The starting design is a 69-residue helical minibinder that lays its third helix across the strands of its target, a DUF4489 domain-containing protein from Clostridia.

Target sequence: MAVRKICVQEITTLNRTETFTVTCTTPSFTPIGLGSPSEANAVLYNAAFTVSPVPTISFSYDVQFKYAFLQNGGTFEEFCDVLSNSGALTFNTGVTSCDCQDAFSITSSIAIDPAAITTTQDPNTVSGPVTVSFTLNNLCAQTIICVEDTICP

Starting design: PTPAEELEQLFQDVLDLYQEGAVTDEDVFEFVAEQYEILQGDPDLMQLYMREYRRLHRAMVRFRVENGQ

Predicted complex (target, then binder):
């Protein structure tokens, strides 16, 4: 009589949201405030998940802030761009990729509240909070559950 | 033409109309908002949108300065 083990891993979904400040240094103009209307744009790309040495989602993003400045006695507006930024979020959960996982996916988003943008002088900057959100679908729990399957003759 | 070439041409066409006086600032901002809604699902086109919008806006400001506004 041979004893068989049947081992399974649980499929799971993780969600992670993070907010961080992005600061753009204005190279030529002194910011005096927000644009009218205030605007900001962002795009997130190249999101990828790696399990080793620590489960980590990595991503890239671009940010664009509108600000106002004075020139020739008038108020003008300009965009300040922060391009090709990198970010990473680590996980302290027991997850891994599955050998049999066909449908793993990452859903991502990025957002800026244009009303939350602030400007400074000395140094000349425009900055604001940026929120990234990730959903990791169809991950395997690192814990393996095994049950014995006893076949009697 | 590629979707990227089409987007670049659309932004140039709107700038040309603006400089001819055929559309207003509000018309341009409505166009930009429409493009955002169309493009927001494609990161490559969104990067291009952000670049093209910055270029368009800068050209509009320059045009207003040159015409005493």
């Amino acid at each position: 009589m041979a004893v068989r083990k049947i081992c399974v891993q649980e499929i799971t979904t993780l969600n992670r949201t993070e907010t961080f400040t992005v600061t753009c240094t204005t190279p030529s103009f002194t910011p005096i405030g927000l644009g009218s209307p205030s605007e900001a744009n962002a795009v997130l790309y190249n999101a990828a998940f790696t399990v080793s040495p620590v489960p980590t989602i990595s991503f890239s993003y671009d940010v664009q802030f509108k600000y106002a400045f004075l020139q020739n006695g008038g108020t003008f507006e300009e965009f300040c761009d922060v391009l090709s930024n990198s970010g990473a979020l680590t996980f302290n959960t027991g997850v891994t990729s599955c050998d049999c996982q066909d449908a793993f996916s990452i859903t991502s988003s990025i957002a800026i509240d244009p009303a939350a943008i602030t400007t400074t002088q000395d140094p000349n900057t425009v900055s604001g909070p940026v929120t990234v959100s990730f959903t990791l679908n169809n991950l395997c729990a690192q814990t393996i559950i095994c049950v014995e399957d006893t076949i009697c003759p | 033409p590629t979707p990227a070439e089409e987007l670049e041409q659309l932004f140039q066409d709107v700038l040309d109309l603006y400089q001819e006086g055929a559309v207003t600032d509000e018309d341009v901002f409505e166009f930009v908002a429409e493009q955002y809604e169309i493009l927001q699902g494609d990161p490559d086109l969104m990067q291009l949108y952000m670049r093209e919008y910055r270029r368009l806006h800068r050209a509009m400001v320059r045009f207003r300065v040159e015409n005493g506004q």

The binder's Met50 sits centrally, among target residues 41 to 43 and 62 to 64. Nearby, binder Met46 rests on target Val43, and binder Gln47 reaches target Tyr45 and Asp62. Further along, the binder's Tyr53, Arg54 and His57 gather around target Phe79, while its Arg54 and Arg58 form salt bridges with target Asp81 and Glu78, respectively.

All structures and effects on binding here are computational predictions, not measurements. Each mutant is made from the best design so far, called the template.

Problem. Would Tyr49 to Trp leave the binder holding the target any differently from the starting design?

Solution. Yes, more strongly, by prediction. On helix 3, Tyr49 only grazes target Asn41, whereas Trp49 packs against it. The larger indole ring probably spans a gap that tyrosine leaves open. This mutant becomes the template.

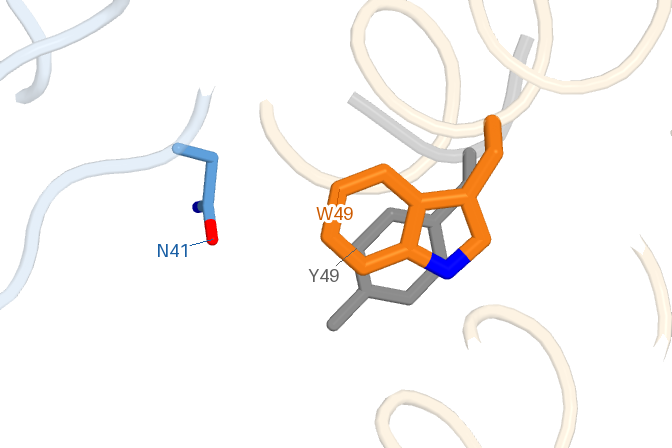
Tyr49 to Trp beside target Asn41, with the old side chain gray, the new one orange and target residues blue. Here and below, any dashes link polar atoms that lie close in one sampled model; some don't hold up in repeat predictions, and the text doesn't count them.

Problem. Plainly put, does Gln47 to Met with Tyr53 to Phe help or harm binding?

Solution. It harms predicted binding greatly. In the template, Gln47 hydrogen-bonds to target Tyr45 and Asp62, and the binder's Tyr53 to target Glu39. Both replacements remove polar groups, and the mutant cannot be placed reliably on the target. Lost hydrogen bonds may be the cause, but this pair does not separate the two effects. The template stays.

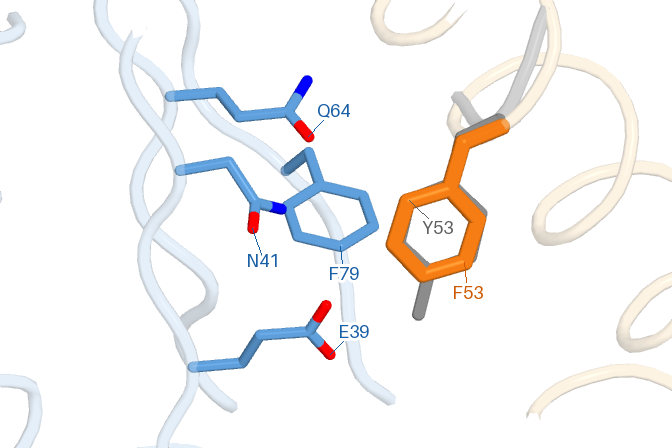
Tyr53 to Phe, laid onto the template's pose, near target Glu39, Asn41, Gln64 and Phe79.

Problem. What are Phe29 to Asp and Tyr36 to Lys together likely to do to binding?

Solution. Likely enhance it greatly, as modelled. On helix 2, Phe29 has no lasting contact and Tyr36 only brushes target Ala42. Now Asp29 packs against target Pro37, and Lys36 hydrogen-bonds to target Asn41. The binder's His57 also trades packing against target Glu77 for a hydrogen bond to its backbone. The pair seems to bring a second helix into the interface, and both replacements join the template.

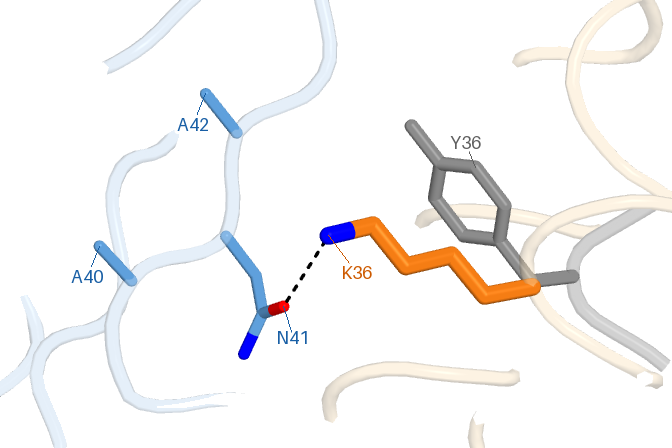
Tyr36 to Lys beside target Ala40, Asn41 and Ala42.

Problem. Would Asp29 to His with Lys36 to Ser make the mutant bind any differently from the template?

Solution. Yes, it is predicted to bind more weakly. His29 leaves target Pro37 and merely skims target Lys66, while Ser36 appears too short to reach target Asn41. Helix 3 gains packing against target Phe76 and Glu77, apparently without making up the loss. Neither replacement is kept.

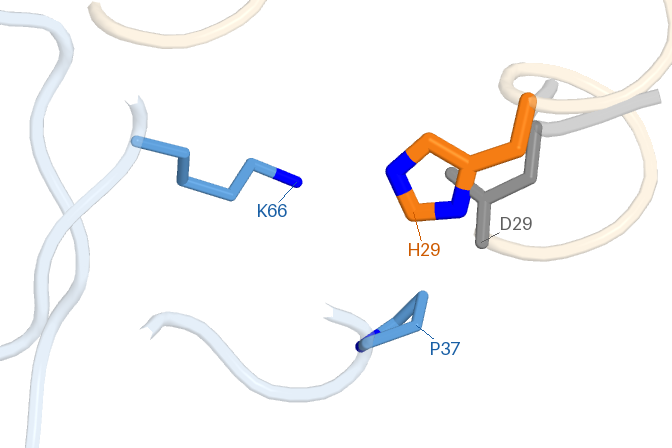
Asp29 to His near target Pro37 and Lys66.

Problem. Does Tyr53 to Lys help or harm binding?

Solution. It harms modelled binding severely. In this template, Tyr53 hydrogen-bonds to the target's Pro37 backbone and Lys66, and lies against target Ser38 and Phe79. Lys53 retains the Phe79 contact and forms a salt bridge with target Glu39, but loses the rest. Binder residues 29, 43 and 54 lose packing too. A flexible chain seems a poor substitute for a rigid ring with a polar tip, and tyrosine stays.

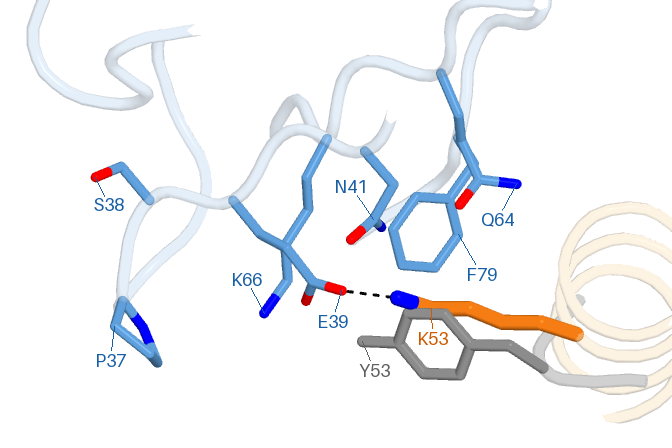
Tyr53 to Lys among target Pro37, Ser38, Glu39, Lys66 and Phe79.

Problem. What is Met46 to Gly likely to do to binding?

Solution. It is expected to diminish it. Met46 covers target Val43, which glycine hardly reaches. The cost probably comes from uncovering a hydrophobic patch, and glycine may also loosen the helix. The template keeps Met46.

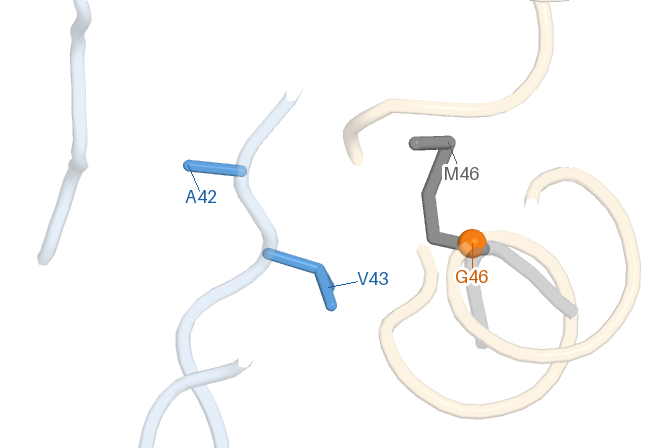
Met46 to Gly beside target Ala42 and Val43.

Problem. Would Gln47 to Met alone change how the binder holds the target?

Solution. No, predicted binding is essentially the same. Met47 gives up the hydrogen bond to target Asp62, stays against target Tyr45 and adds packing with target Val43, plausibly an even trade. This points to Tyr53 to Phe as the costly half of the earlier pair, although the template has since changed. Gln47 stays.

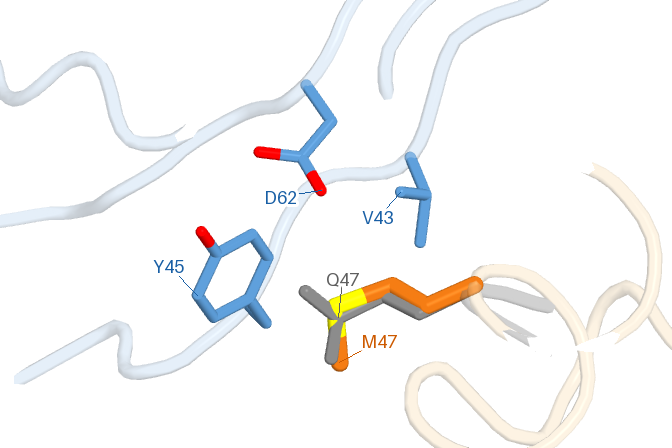
Gln47 to Met near target Val43, Tyr45 and Asp62.

Problem. Does Tyr53 to Gly with Arg58 to Lys help or harm binding?

Solution. It harms computed binding by a wide margin. Gly53 holds none of tyrosine's contacts. Lys58 keeps the positive charge but scarcely meets target Glu78, arginine's salt-bridge partner. Either loss could matter, and new packing by binder Val61 and Val65 against target Phe76 does not rescue the mutant. The template stands.

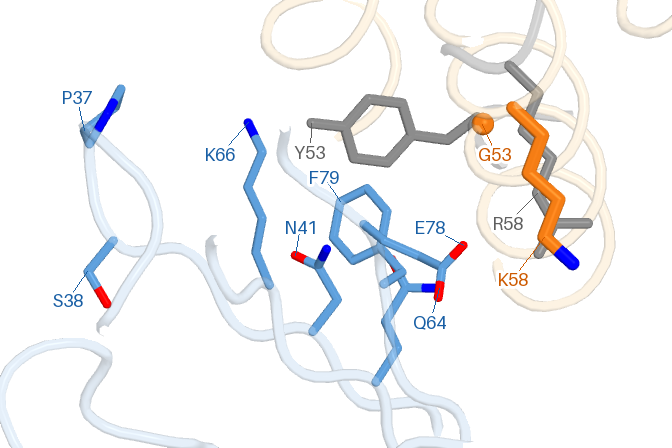
Tyr53 to Gly and Arg58 to Lys, with target Pro37, Ser38, Lys66, Glu78 and Phe79.

Problem. What effect is Pro43 to Phe likely to have on binding?

Solution. It is predicted to diminish it sharply. Both proline and phenylalanine sit against target Tyr45, so the contacts do not explain the result. Proline may suit the start of helix 3, or the bulkier ring may fit awkwardly there. Pro43 is retained.

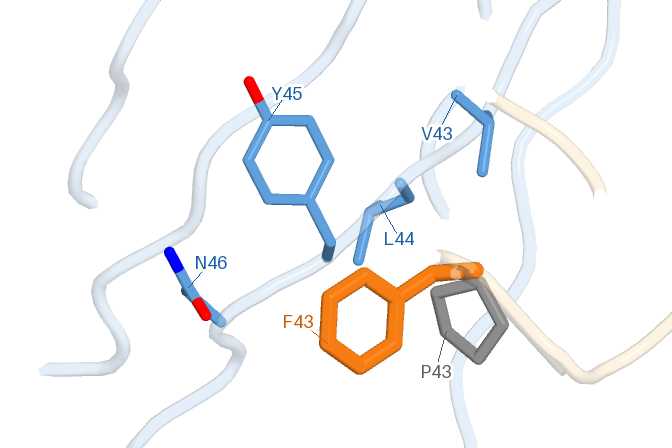
Pro43 to Phe beside target Val43, Leu44, Tyr45 and Asn46.

Problem. Would Asp29 to Trp with Lys36 to Gln leave binding any different from the template's?

Solution. Yes, far weaker in the prediction. Trp29 finds no stable partner, and Gln36 only brushes target Asn41, so both helix 2 contacts fade. Binder Tyr53 also shifts from target Ser38 and Lys66 toward target Glu39, and binder His57 loses its bond to the backbone of target Glu77. This suggests that helix 2 influences how helix 3 sits. Both replacements are dropped.

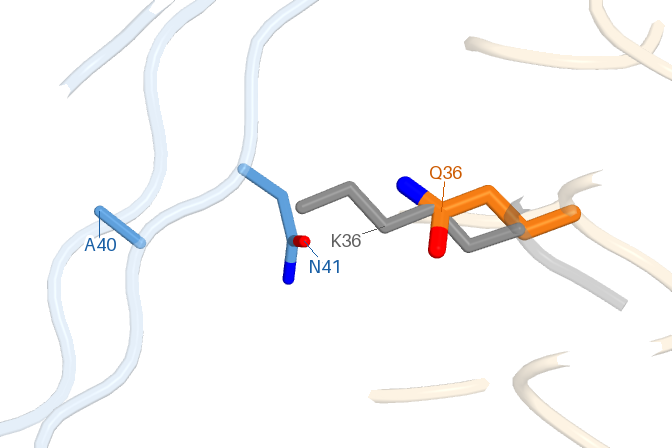
Lys36 to Gln near target Ala40 and Asn41.

Problem. Is binding helped or harmed by Met50 to Ser with Arg58 to Lys?

Solution. Harmed badly, according to the prediction. Met50 normally nestles among target Val43, Asp62, Val63 and Gln64, with a backbone hydrogen bond to the last, while Arg58 pairs with target Glu78. The mutant has no dependable bound arrangement. Serine probably leaves the central site unfilled, though Lys58 may share the blame. The template is unchanged.

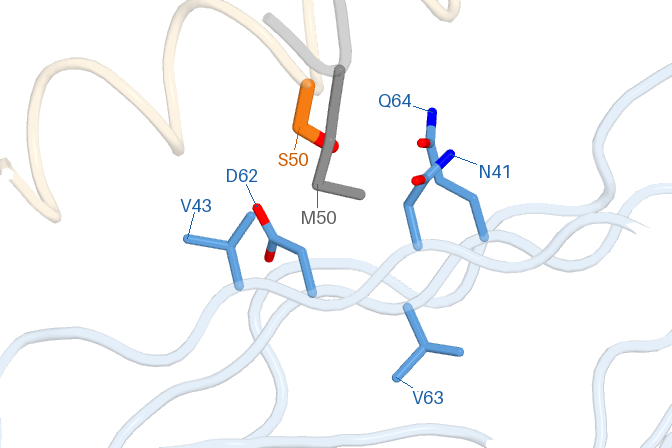
Met50 to Ser among target Asn41, Val43, Asp62, Val63 and Gln64.

Problem. What are Met50 to Phe and His57 to Arg likely to do to binding?

Solution. They are expected to diminish it greatly. No convincing complex emerges, so the new contacts are unknown. A rigid ring may not fit where methionine bends, and arginine may disturb the contacts histidine makes with target Glu77 and Phe79. The effects cannot be separated, and neither replacement is carried forward.

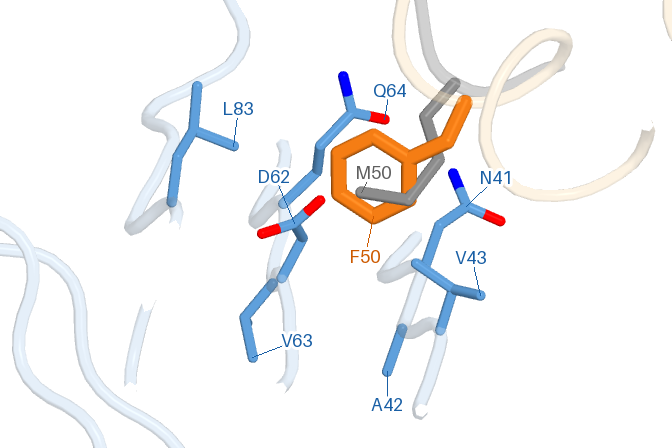
Met50 to Phe near target Val43, Asp62, Gln64 and Leu83.

Problem. Would a mutant with Lys36 to Met and Pro43 to Ala bind any differently?

Solution. Yes, more weakly as modelled. Met36 lacks the amine that bonds to target Asn41 and makes no persistent contact. Ala43 only skims target Val43, Leu44 and Tyr45, where proline packs against the tyrosine. Each loss may contribute, and the template stays.

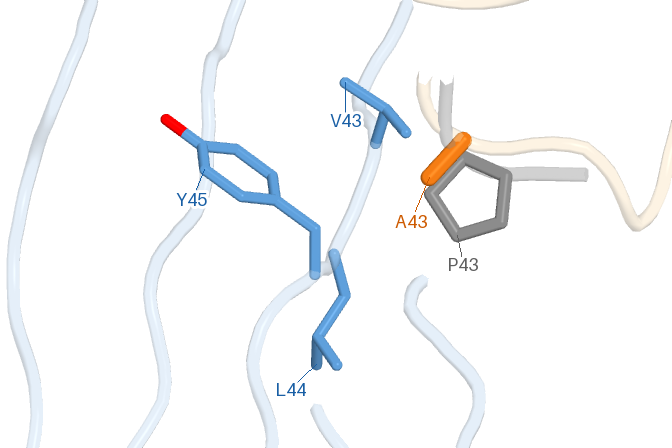
Pro43 to Ala beside target Val43, Leu44 and Tyr45.

Problem. In plain terms, does Met46 to Phe with Met50 to Lys help or harm binding?

Solution. It harms predicted binding severely. Both methionines lie against target Val43, and the mutant cannot be positioned with any certainty. Lysine may bury a charge beside the target's valines, or phenylalanine may crowd the site. Both methionines stay.

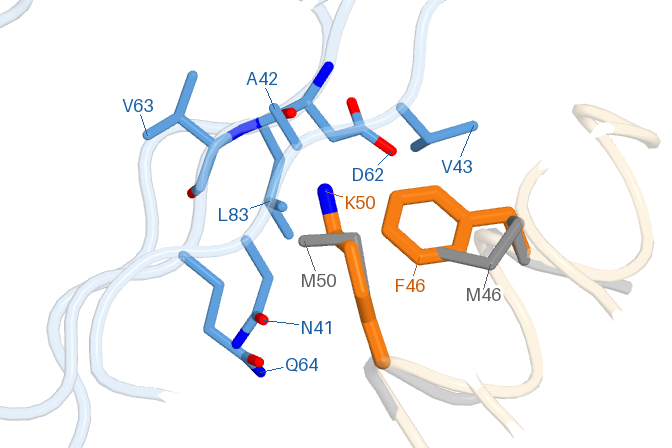
Met50 to Lys and Met46 to Phe, laid onto the template's pose, near target Val43, Asp62, Val63 and Gln64.

Problem. What are Met50 to Leu and Val61 to Ile likely to do to binding?

Solution. Diminish it, by prediction. Leu50 keeps target Val43 and Gln64 and adds target Asn41, but loses target Asp62 and Val63. Ile61 just grazes target Phe76, and binder His57 exchanges its hydrogen bond to target Glu77 for packing. Branched leucine may fill the site less fully than methionine, though its effect is not isolated. Neither is kept.

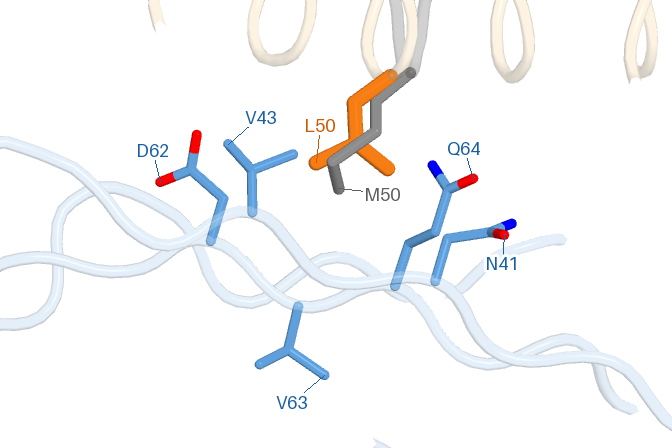
Met50 to Leu among target Asn41, Val43, Asp62, Val63 and Gln64.

Problem. Would Leu39 to Val with Glu52 to Leu make the mutant bind any differently?

Solution. Yes, more strongly as computed. Neither position has a lasting target contact before or after, so direct contacts do not explain the gain. Binder His57 adds packing against target Glu77, perhaps because the helices settle differently. Both replacements join the template.

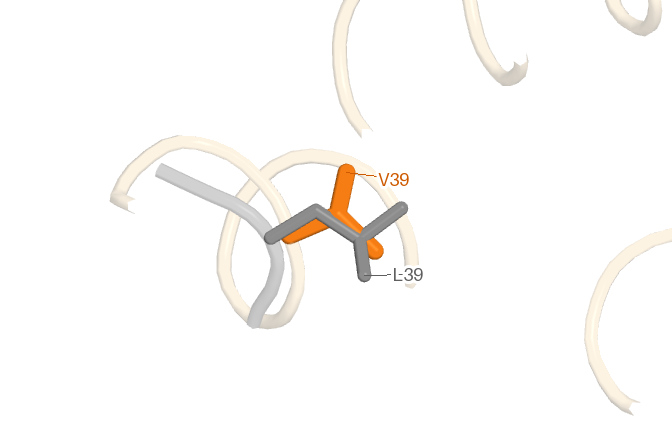
Leu39 to Val, with no target residue close enough to be drawn.

Problem. Does Tyr53 to Phe with Arg54 to Phe help or harm binding?

Solution. It harms modelled binding greatly. Phe53 keeps target Phe79 but loses target Ser38 and, lacking a hydroxyl, the hydrogen bonds to target Pro37 and Lys66. Phe54 rests against target Phe79 and Asp81 but cannot form arginine's salt bridge. These polar losses probably outweigh gains elsewhere, including a salt bridge from binder Arg51 to target Asp62. The template stands.

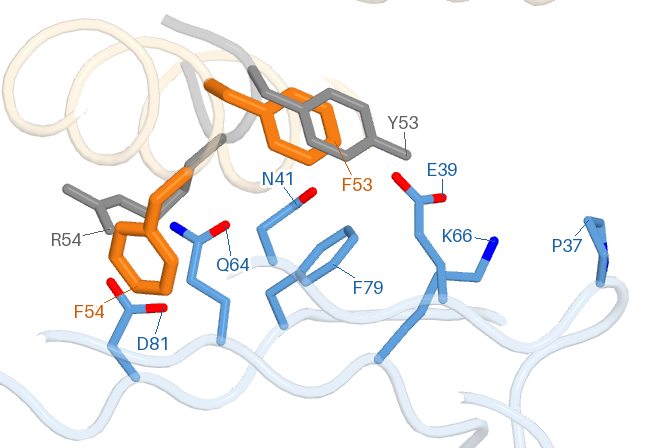
Tyr53 to Phe and Arg54 to Phe near target Pro37, Lys66, Phe79 and Asp81.

Problem. What is Met50 to His likely to do to binding?

Solution. It is predicted to diminish it sharply. This replacement alone leaves no reliable complex. A rigid, polar ring probably cannot follow methionine's path among target Val43, Asp62, Val63 and Gln64. Met50 stays.

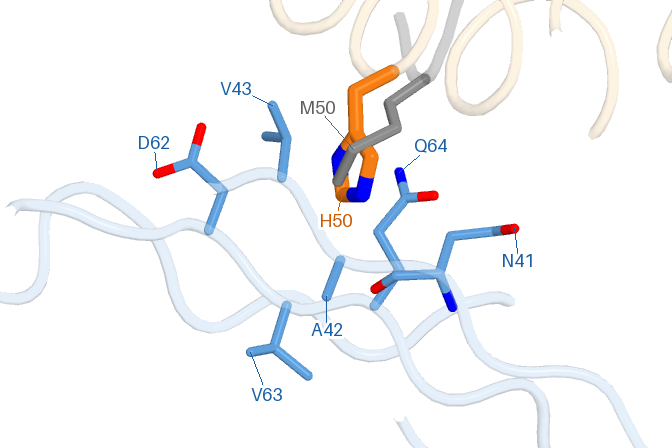
Met50 to His among target Val43, Asp62, Val63 and Gln64.

The best design of the series carries Phe29 to Asp, Tyr36 to Lys, Leu39 to Val, Tyr49 to Trp and Glu52 to Leu. It is predicted to bind far better than the start, with a confidently modelled interface.

Final design: PTPAEELEQLFQDVLDLYQEGAVTDEDVDEFVAEQKEIVQGDPDLMQLWMRLYRRLHRAMVRFRVENGQ

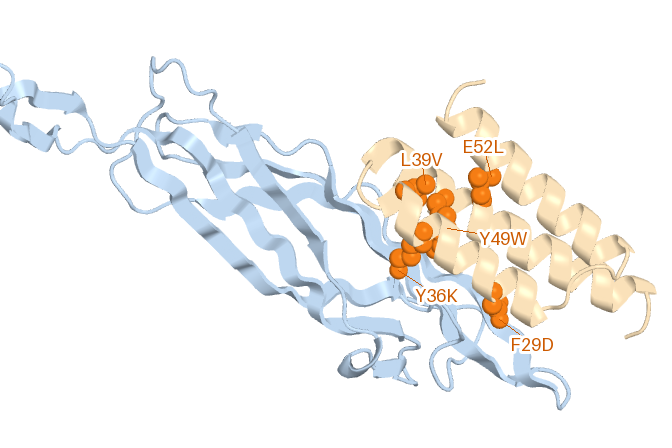
The whole final complex, with the target pale blue, the binder pale orange and side chains that differ from the start as orange spheres.

Against this target, the predictions favor a helix anchored by flexible, hydrophobic Met50 between target Val43 and Gln64, and by Tyr53, whose ring meets target Phe79 while its hydroxyl makes hydrogen bonds. Around these, they favor Pro43 against target Tyr45, Met46 over target Val43 and a large ring at binder position 49 against target Asn41. On helix 2, they prefer Asp29 and Lys36 together, reaching target Pro37 and Asn41.

The best design also keeps Arg54, His57 and Arg58 facing target Asp81, Glu77 and Glu78, though none is tested alone. Binder position 47 accepts glutamine or methionine, and Val39 with Leu52 seems to help indirectly. The predictions discourage replacing the binder's Met50 or Tyr53, putting glycine at its position 46 or phenylalanine at 43, and giving up the helix 2 contacts.